Side-chain changes in a nanobody against DsrF

The target is DsrF, an intracellular sulfur oxidation protein from Shewanella.

Target sequence: MKKICVIFRKSPIGNTSSREGLDFAMLSASFEQEVSIIFTDEAVLHLLPEQQPELVGSKDYLSTFKALSLYDIDTVLVCQNSAVQFGITSKDFNFEAELASEKHIQTLIQQSNEVVVY

Starting nanobody sequence: QVQLVESGGGLVQPGGSLRLSCAASGFDLEFYFMNWVRQPPGKGLEWVSAISFFGSFTYYADSVEGRFTIIRDNDKKMVYLQMTSLKTEDTAVYYCARVPPGRKRPGRGEVIPEGQGTQVTVSS

A model of the two together, with the target as the first chain:
């Protein structure tokens, strides 16, 4: 069993690599890997509730993050510095996640066997 | 209630093509790794293909790789199996099936059909 850290850096809007990241994370957990997720940079926008109808094509993608615990993905961190930059607090979170310091994130990365960035 | 309805089967000559459809209702399709399995005449279930939650990864049994393509459309709650270069050994009832959370072996043939299936008959 490998410890895999999946880091999302890109906005949920306007790119396809984030969808591949979620696919990879959930698939890896289904194959008995220990998966942790980090949101940093513009990817912290994933945590905001979906507000705009023109984003309907991304609705199933964003709502699927609510199912992470079904696949035993319980470590979901949000970079505190990035959250502050975008004005996001834990009360805004659309799904379960934890604000994390840079040190906490670095420790998680250092403990991981594989780190993948999307 | 959870429902999977397969369609698109029929009688076709060897070398022909068919596209099977699977309509899902009563659950959020995007939460599930999806599969096609088939039951040839007088035999048990045989795994055919699988597709990840958003389609980034697809898997095929050796016997169908290069001939079959699995596709999903989560917005329409549909899963498809595009079959080409069909052979007589592809004759079977085809089922789509989901893998419940906590089952950790996609493509292992532990998938249980939930629908009636659709008959594919390949005969000259």
């Amino acid at each position: 069993m490998k410890k895999i850290c999946v880091i999302f850096r890109k906005s949920p809007i306007g790119n396809t690599s984030s969808r591949e990241g979620l696919d990879f994370a959930m698939l890896s957990a289904s194959f008995e890997q220990e998966v942790s997720i980090i949101f940093t940079d513009e990817a912290v926008l994933h945590l905001l509730p979906e507000q705009q109808p023109e984003l309907v094509g991304s609705k199933d993608y964003l709502s699927t993050f609510k199912a992470l615990s079904l696949y035993d993905i319980d470590t979901v961190l949000v970079c505190q510095n990035s959250a502050v930059q975008f004005g996001i607090t834990s009360k805004d979170f659309n799904f379960e996640a934890e604000l994390a310091s840079e040190k906490h994130i670095q420790t998680l990365i250092q403990q991981s066997n594989e780190v993948v960035v999307y | 209630q959870v429902q999977l309805v397969e369609s698109g089967g029929g009688l076709v000559q060897p070398g022909g093509s068919l596209r099977l459809s699977c309509a899902a209702s009563g659950f959020d399709l995007e939460f599930y790794f999806m599969n096609w399995v088939r039951q040839p005449p007088g035999k048990g279930l045989e795994w055919v293909s699988a597709i990840s939650f958003f389609g980034s990864f697809t898997y095929y049994a050796d016997s169908v790789e290069g001939r079959f393509t699995i596709i999903r459309d989560n917005d329409k709650k549909m899963v498809y199996l595009q079959m080409t270069s069909l052979k007589t050994e592809d004759t079977a009832v085809y089922y789509c099936a989901r893998v419940p959370p906590g089952r950790k072996r996609p493509g292992r043939g532990e998938v249980i059909p939930e629908g009636q299936g659709t008959q594919v008959t390949v005969s000259s």

The site is mostly helical. One target helix presents charged R19, E20 and D23, hydrophobic L22, F24, M26, L27 and F31, and polar S30. Another helical stretch supplies Y61, T64, A67, L70 and Y71, while E32 and D60 lie in loops and Y118 on a strand.

Numbering runs sequentially along each chain and follows no antibody scheme. The nanobody's three binding loops are called CDR1, CDR2 and CDR3. Every structure and outcome here is a computed prediction, with no laboratory measurement behind it.

1. What happens when the starting binder takes F33T/F53P, in CDR1 and CDR2? The variant ranks better and becomes the running best. Binder F33 rested on target L27, whereas T33 hydrogen-bonds to target S30 and has a backbone hydrogen bond with Y71. P53 keeps the old ring's contact with target M26 but loses its packing on Y71 and its backbone bond with D23. The pose shifts, bringing binder Y32 onto target L70 and framework residues W47 and A50 onto target F31, while contacts with target D60 and L22 lapse. Removing two bulky rings may let the binder settle more comfortably.

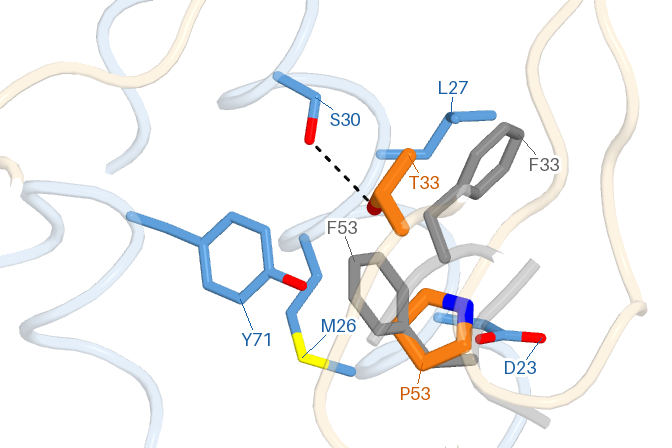
F33T and F53P, with old side chains in gray, new ones in orange, and target D23, M26, L27, S30 and Y71 in blue. The close-ups each come from a single predicted structure, whose polar contacts are dashed; the description keeps to bonds found in a majority of the models.

2. How does Y32R/R105E, in CDR1 and CDR3, compare? It is predicted to be about neutral, so the running best stays. Binder Y32 lay against target L70, while R32 only grazes Y71. Reversing the charge at binder position 105 removes a salt bridge to target D72. Binder F54 gains target M26, but several other contacts fade. The contacts do not readily explain why these losses cost so little.

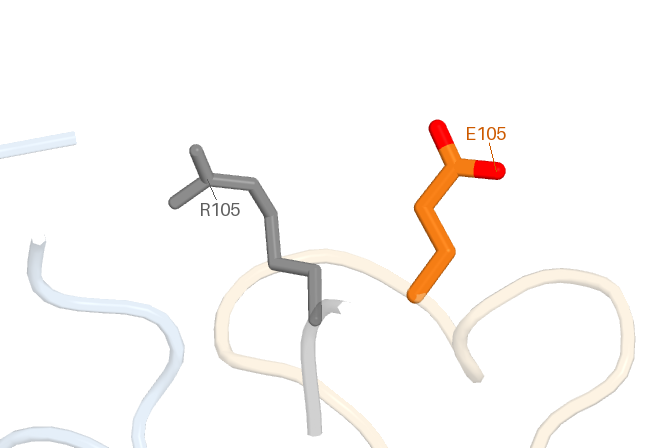
R105E, with the old binder laid onto the new pose and no target residue near enough to draw.

3. What about two leucines in CDR2, F54L/F57L? The modelled interaction gets weaker, and the pair is dropped. L54 still meets target R19 and D23 but no longer reaches Y61 and T64. L57 keeps target F24 and L27 but loses E20 and D23. Leucine is hydrophobic too, yet it seems unable to span as much surface as a ring, and new CDR3 contacts with target L70 apparently do not compensate.

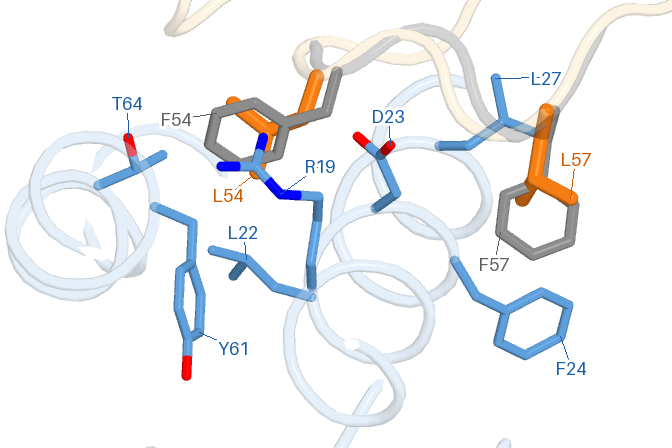
F54L and F57L beside target R19, D23, F24, L27, Y61 and T64.

4. Where does F57W/G107Y, in CDR2 and CDR3, rank? Far worse, and the running best stands. Binder F57 covered target E20, D23, F24 and L27, and G107 just brushed target E32. The variant cannot be placed reliably, so it offers no new contacts to read. Both changes add bulk, which makes crowding a plausible cause, though either could be responsible.

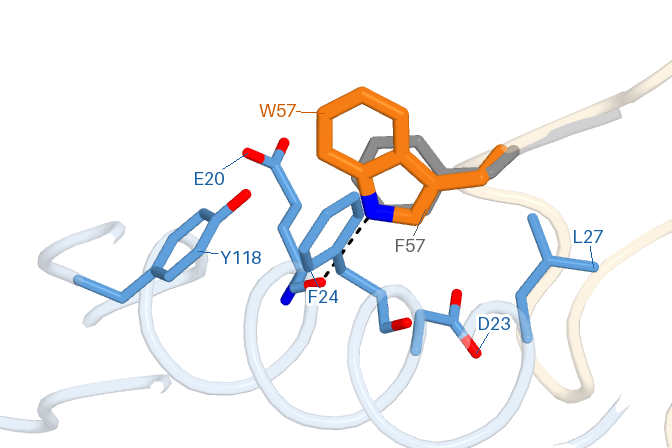
F57W with target E20, D23, F24, L27 and Y118.

5. What does the calculation make of S52V/R108S, in CDR2 and CDR3? It disfavors the pair, which is left behind. Valine still touches target D23 and L27, but lacks the hydroxyl through which binder S52 hydrogen-bonded to D23. S108 gives up the arginine's contact with target F31. The pose also shifts: binder T33 loses target S30, and binder E30 and D75 approach the like-charged target D60. Lost hydrogen bonds and charge repulsion may both contribute.

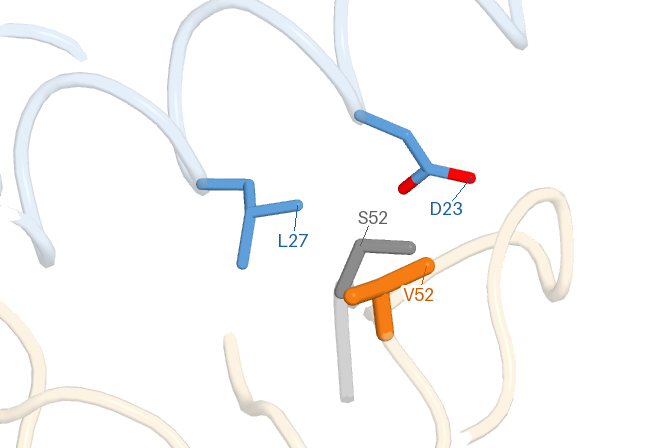
S52V next to target D23 and L27.

6. And if the changes in those loops are S52Y/R103I? They are predicted to destabilize the complex greatly, and neither is kept. No trustworthy pose emerges. Binder R103 had no stable partner, whereas S52 was hydrogen-bonded to target D23 and tucked against L27. Tyrosine has a hydroxyl too, but carries it on a ring that may not fit there. An effect of R103I on its loop cannot be excluded.

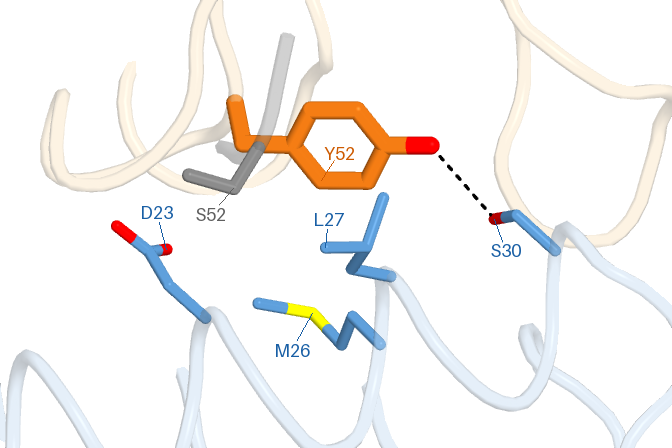
S52Y among target D23, M26, L27 and S30.

7. How does F54Y/P106L, again in CDR2 and CDR3, fare? It is favored by the calculation, and both changes join the running best. Y54 preserves the ring's packing against target R19, D23, Y61 and T64 and the backbone bond with D23, then adds a hydrogen bond to T64. Binder P106 only skimmed target D72, and L106 has no lasting contact, although neighboring R105 now leans on target E32. The added hydroxyl is the most visible explanation, but the loss of proline may matter too.

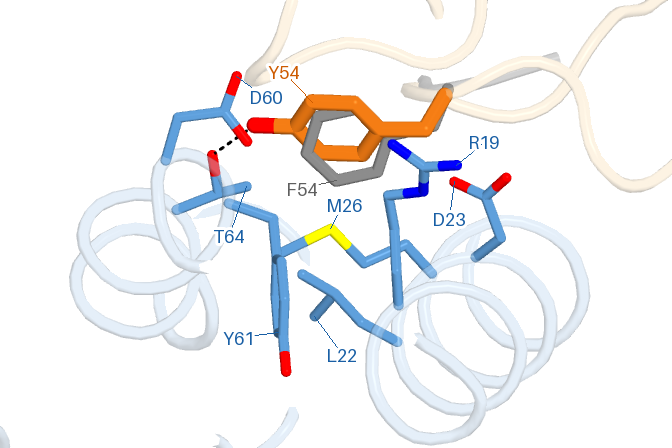
F54Y with nearby target residues, including R19, D23, Y61 and T64.

8. What follows from Y32I/Y54S, in CDR1 and CDR2? The variant ranks far worse and is discarded. Binder Y32 had contacted target L70, and Y54 had bridged from target R19 and D23 to Y61 and T64. Serine is probably too short to do the same, but with no dependable pose this remains an inference.

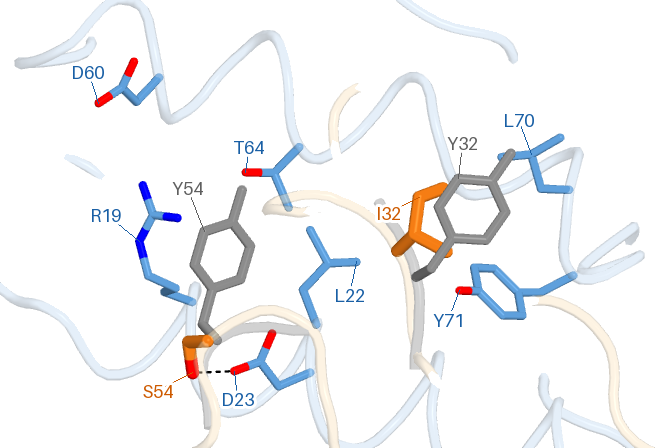
Y32I and Y54S with target R19, D23, T64, L70 and Y71.

9. Which way does the binder move with F31T/F57V, in the same two loops? These changes are predicted to be deleterious, so the running best holds. Binder T31 retains target A67 and the backbone bond with Y71, but loses the ring's contact with T64. V57 still meets target D23 and F24 and adds L27, while binder L106 gains target S30 and F31. Added contacts evidently do not guarantee a better rank, perhaps because small branched side chains cover less surface than rings.

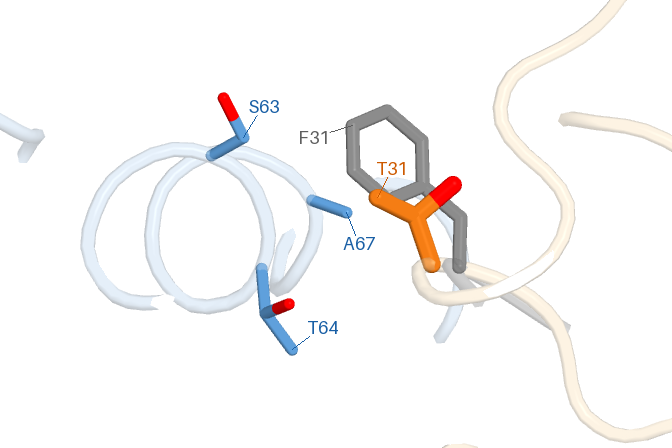
Binder F31T beside target S63, T64 and A67.

10. What if both changes fall in CDR2, as Y54N/F57V? The modelled interaction gets much weaker, and the variant is set aside. N54 stays on target R19 and D23 and adds a hydrogen bond to D23, but loses Y61 and T64 entirely. V57 trades target F24 for L27, and binder P53 and R105 lose target D23 and E32, respectively. The previous variant shares F57V and suffers less, which points toward the missing ring at position 54 without isolating it.

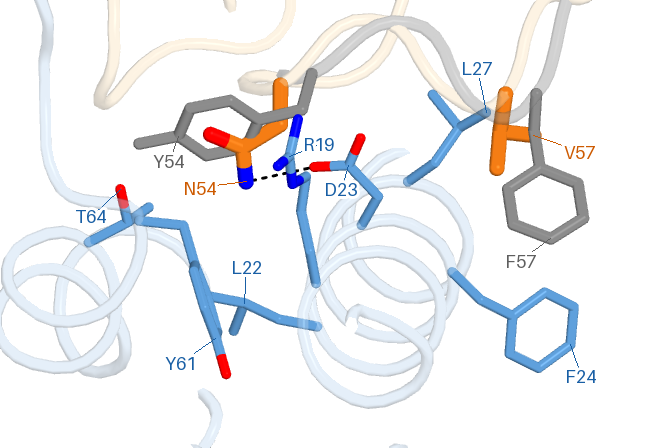
Y54N and F57V with target R19, D23, F24, L27, Y61 and T64.

11. How do the adjacent CDR2 changes P53F/Y54D come out? They are strongly disfavored and go no further. Binder P53 had nestled against target D23 and M26, with Y54 reaching across to Y61 and T64. The new pose is too uncertain to interpret. Aspartate would remove that ring and put a negative charge near target D23, while the restored phenylalanine might crowd the loop.

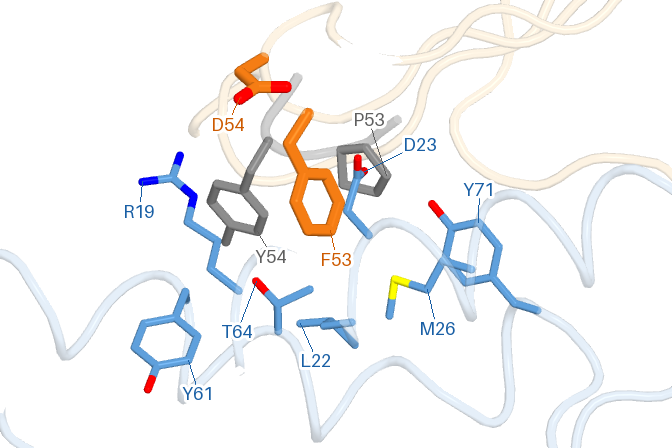
P53F and Y54D with target R19, D23, M26, Y61, T64 and Y71.

12. What is the effect of T33Y/P53L, in CDR1 and CDR2? A large destabilization is predicted, leaving the running best unchanged. Binder T33 had touched target L27 and hydrogen-bonded with S30 and Y71, and P53 had met target D23 and M26. The variant finds no convincing placement. Together with the first variant, this suggests that the two positions suit compact residues.

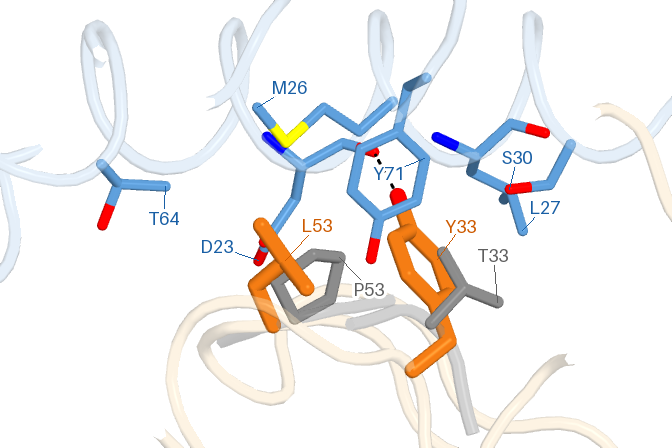
T33Y and P53L with target D23, M26, L27, S30, T64 and Y71.

13. Where does S56N/G102N, in CDR2 and CDR3, land? It ranks far worse and is not carried forward. N56 keeps serine's hydrogen bonding with target D23 but loses E20, and N102 grazes target L70 just as glycine did. Elsewhere, binder F31, P53 and Y54 lose their packing on target A67, D23 and Y61, respectively. The larger residues may disturb how the loops sit, though the local contacts hardly explain so large a drop.

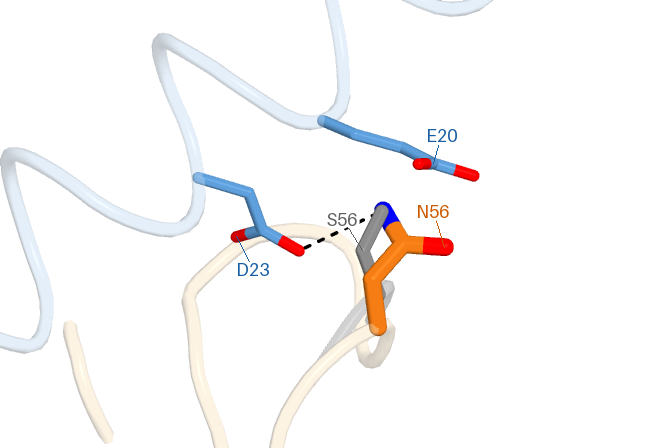
S56N beside target E20 and D23.

14. What comes of S52R/Y59F, in and just beyond CDR2? The pair is predicted to be highly deleterious and is dropped. Binder S52 had hydrogen-bonded to target D23, and Y59 had lain against target L27 and F31. No reliable pose shows what replaces these contacts. Arginine complements aspartate in charge but may be too long for this spot, and the lost hydroxyl at position 59 could also count.

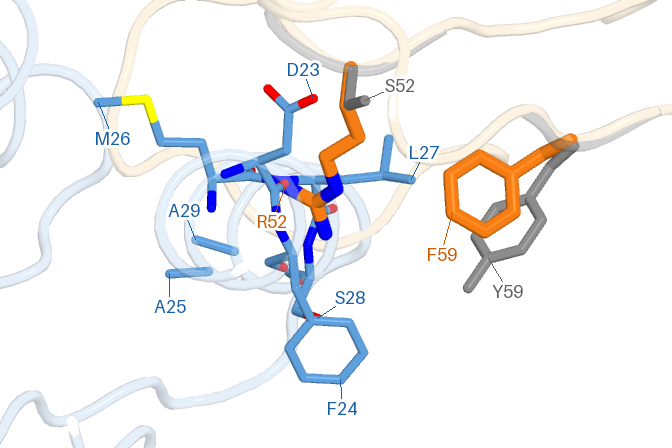
S52R and Y59F, with the variant laid onto the earlier design's pose, near target D23, F24, M26 and L27.

15. How does the CDR3 pair P101N/R105S compare? It is predicted to stabilize the complex and becomes the running best. Binder P101 had brushed target L70 and R105 had rested on E32, yet neither replacement holds a steady contact. Instead, binder P100 settles onto target L70 and Y71, and R108 gains a backbone hydrogen bond with target E32, while S52 slips off target L27. The benefit may be indirect, arising from a rearranged loop.

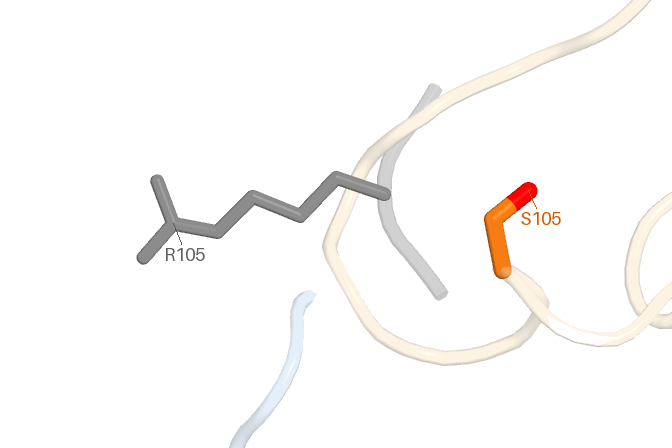
R105S, with the old binder laid onto the new pose and no target residue within drawing range.

The best design overall carries F33T/F53P/F54Y/P101N/R105S/P106L. It ranks far better than the start, and its interface is predicted with confidence.

Final sequence: QVQLVESGGGLVQPGGSLRLSCAASGFDLEFYTMNWVRQPPGKGLEWVSAISPYGSFTYYADSVEGRFTIIRDNDKKMVYLQMTSLKTEDTAVYYCARVPNGRKSLGRGEVIPEGQGTQVTVSS

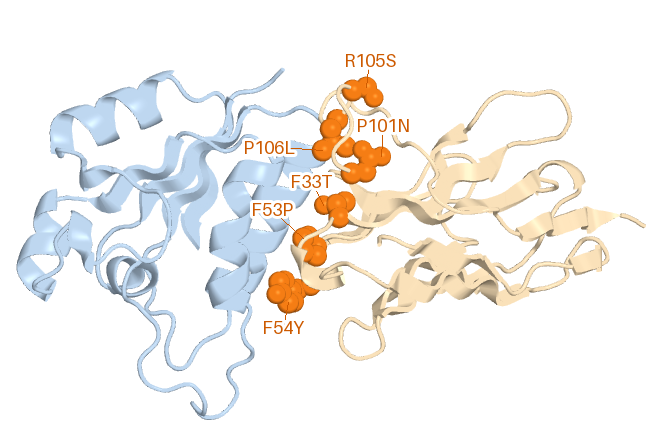
The whole final complex, with the target pale blue, the binder pale orange and side chains that differ from the start as orange spheres.

So what does this target want from a binder? Because the changes come in pairs, preferences at single positions are inferences. The predictions favor a CDR2 that surrounds target D23 with hydrogen bonds, from small serine side chains at 52 and 56 and backbone bonds at 54 through 56. They favor compact residues at binder 33 and 53, with threonine bonding to target S30 and proline lying against M26.

They also favor rings where there is a broad surface to cover: binder Y54 spanning target R19, D23, Y61 and T64, binder F57 over target F24 and L27, and binder F31 on target T64 and A67. Around this core, binder W47, A50 and Y59 meet target F31, while CDR3 reaches target L70 and Y71 through P100 and target E32 through R108 and G109.

The predictions argue against larger residues at binder 33, 52, 53 and 56, against nonaromatic residues at 31, 54 and 57, and against tryptophan at 57. They also suggest keeping acidic binder side chains away from target D23 and D60.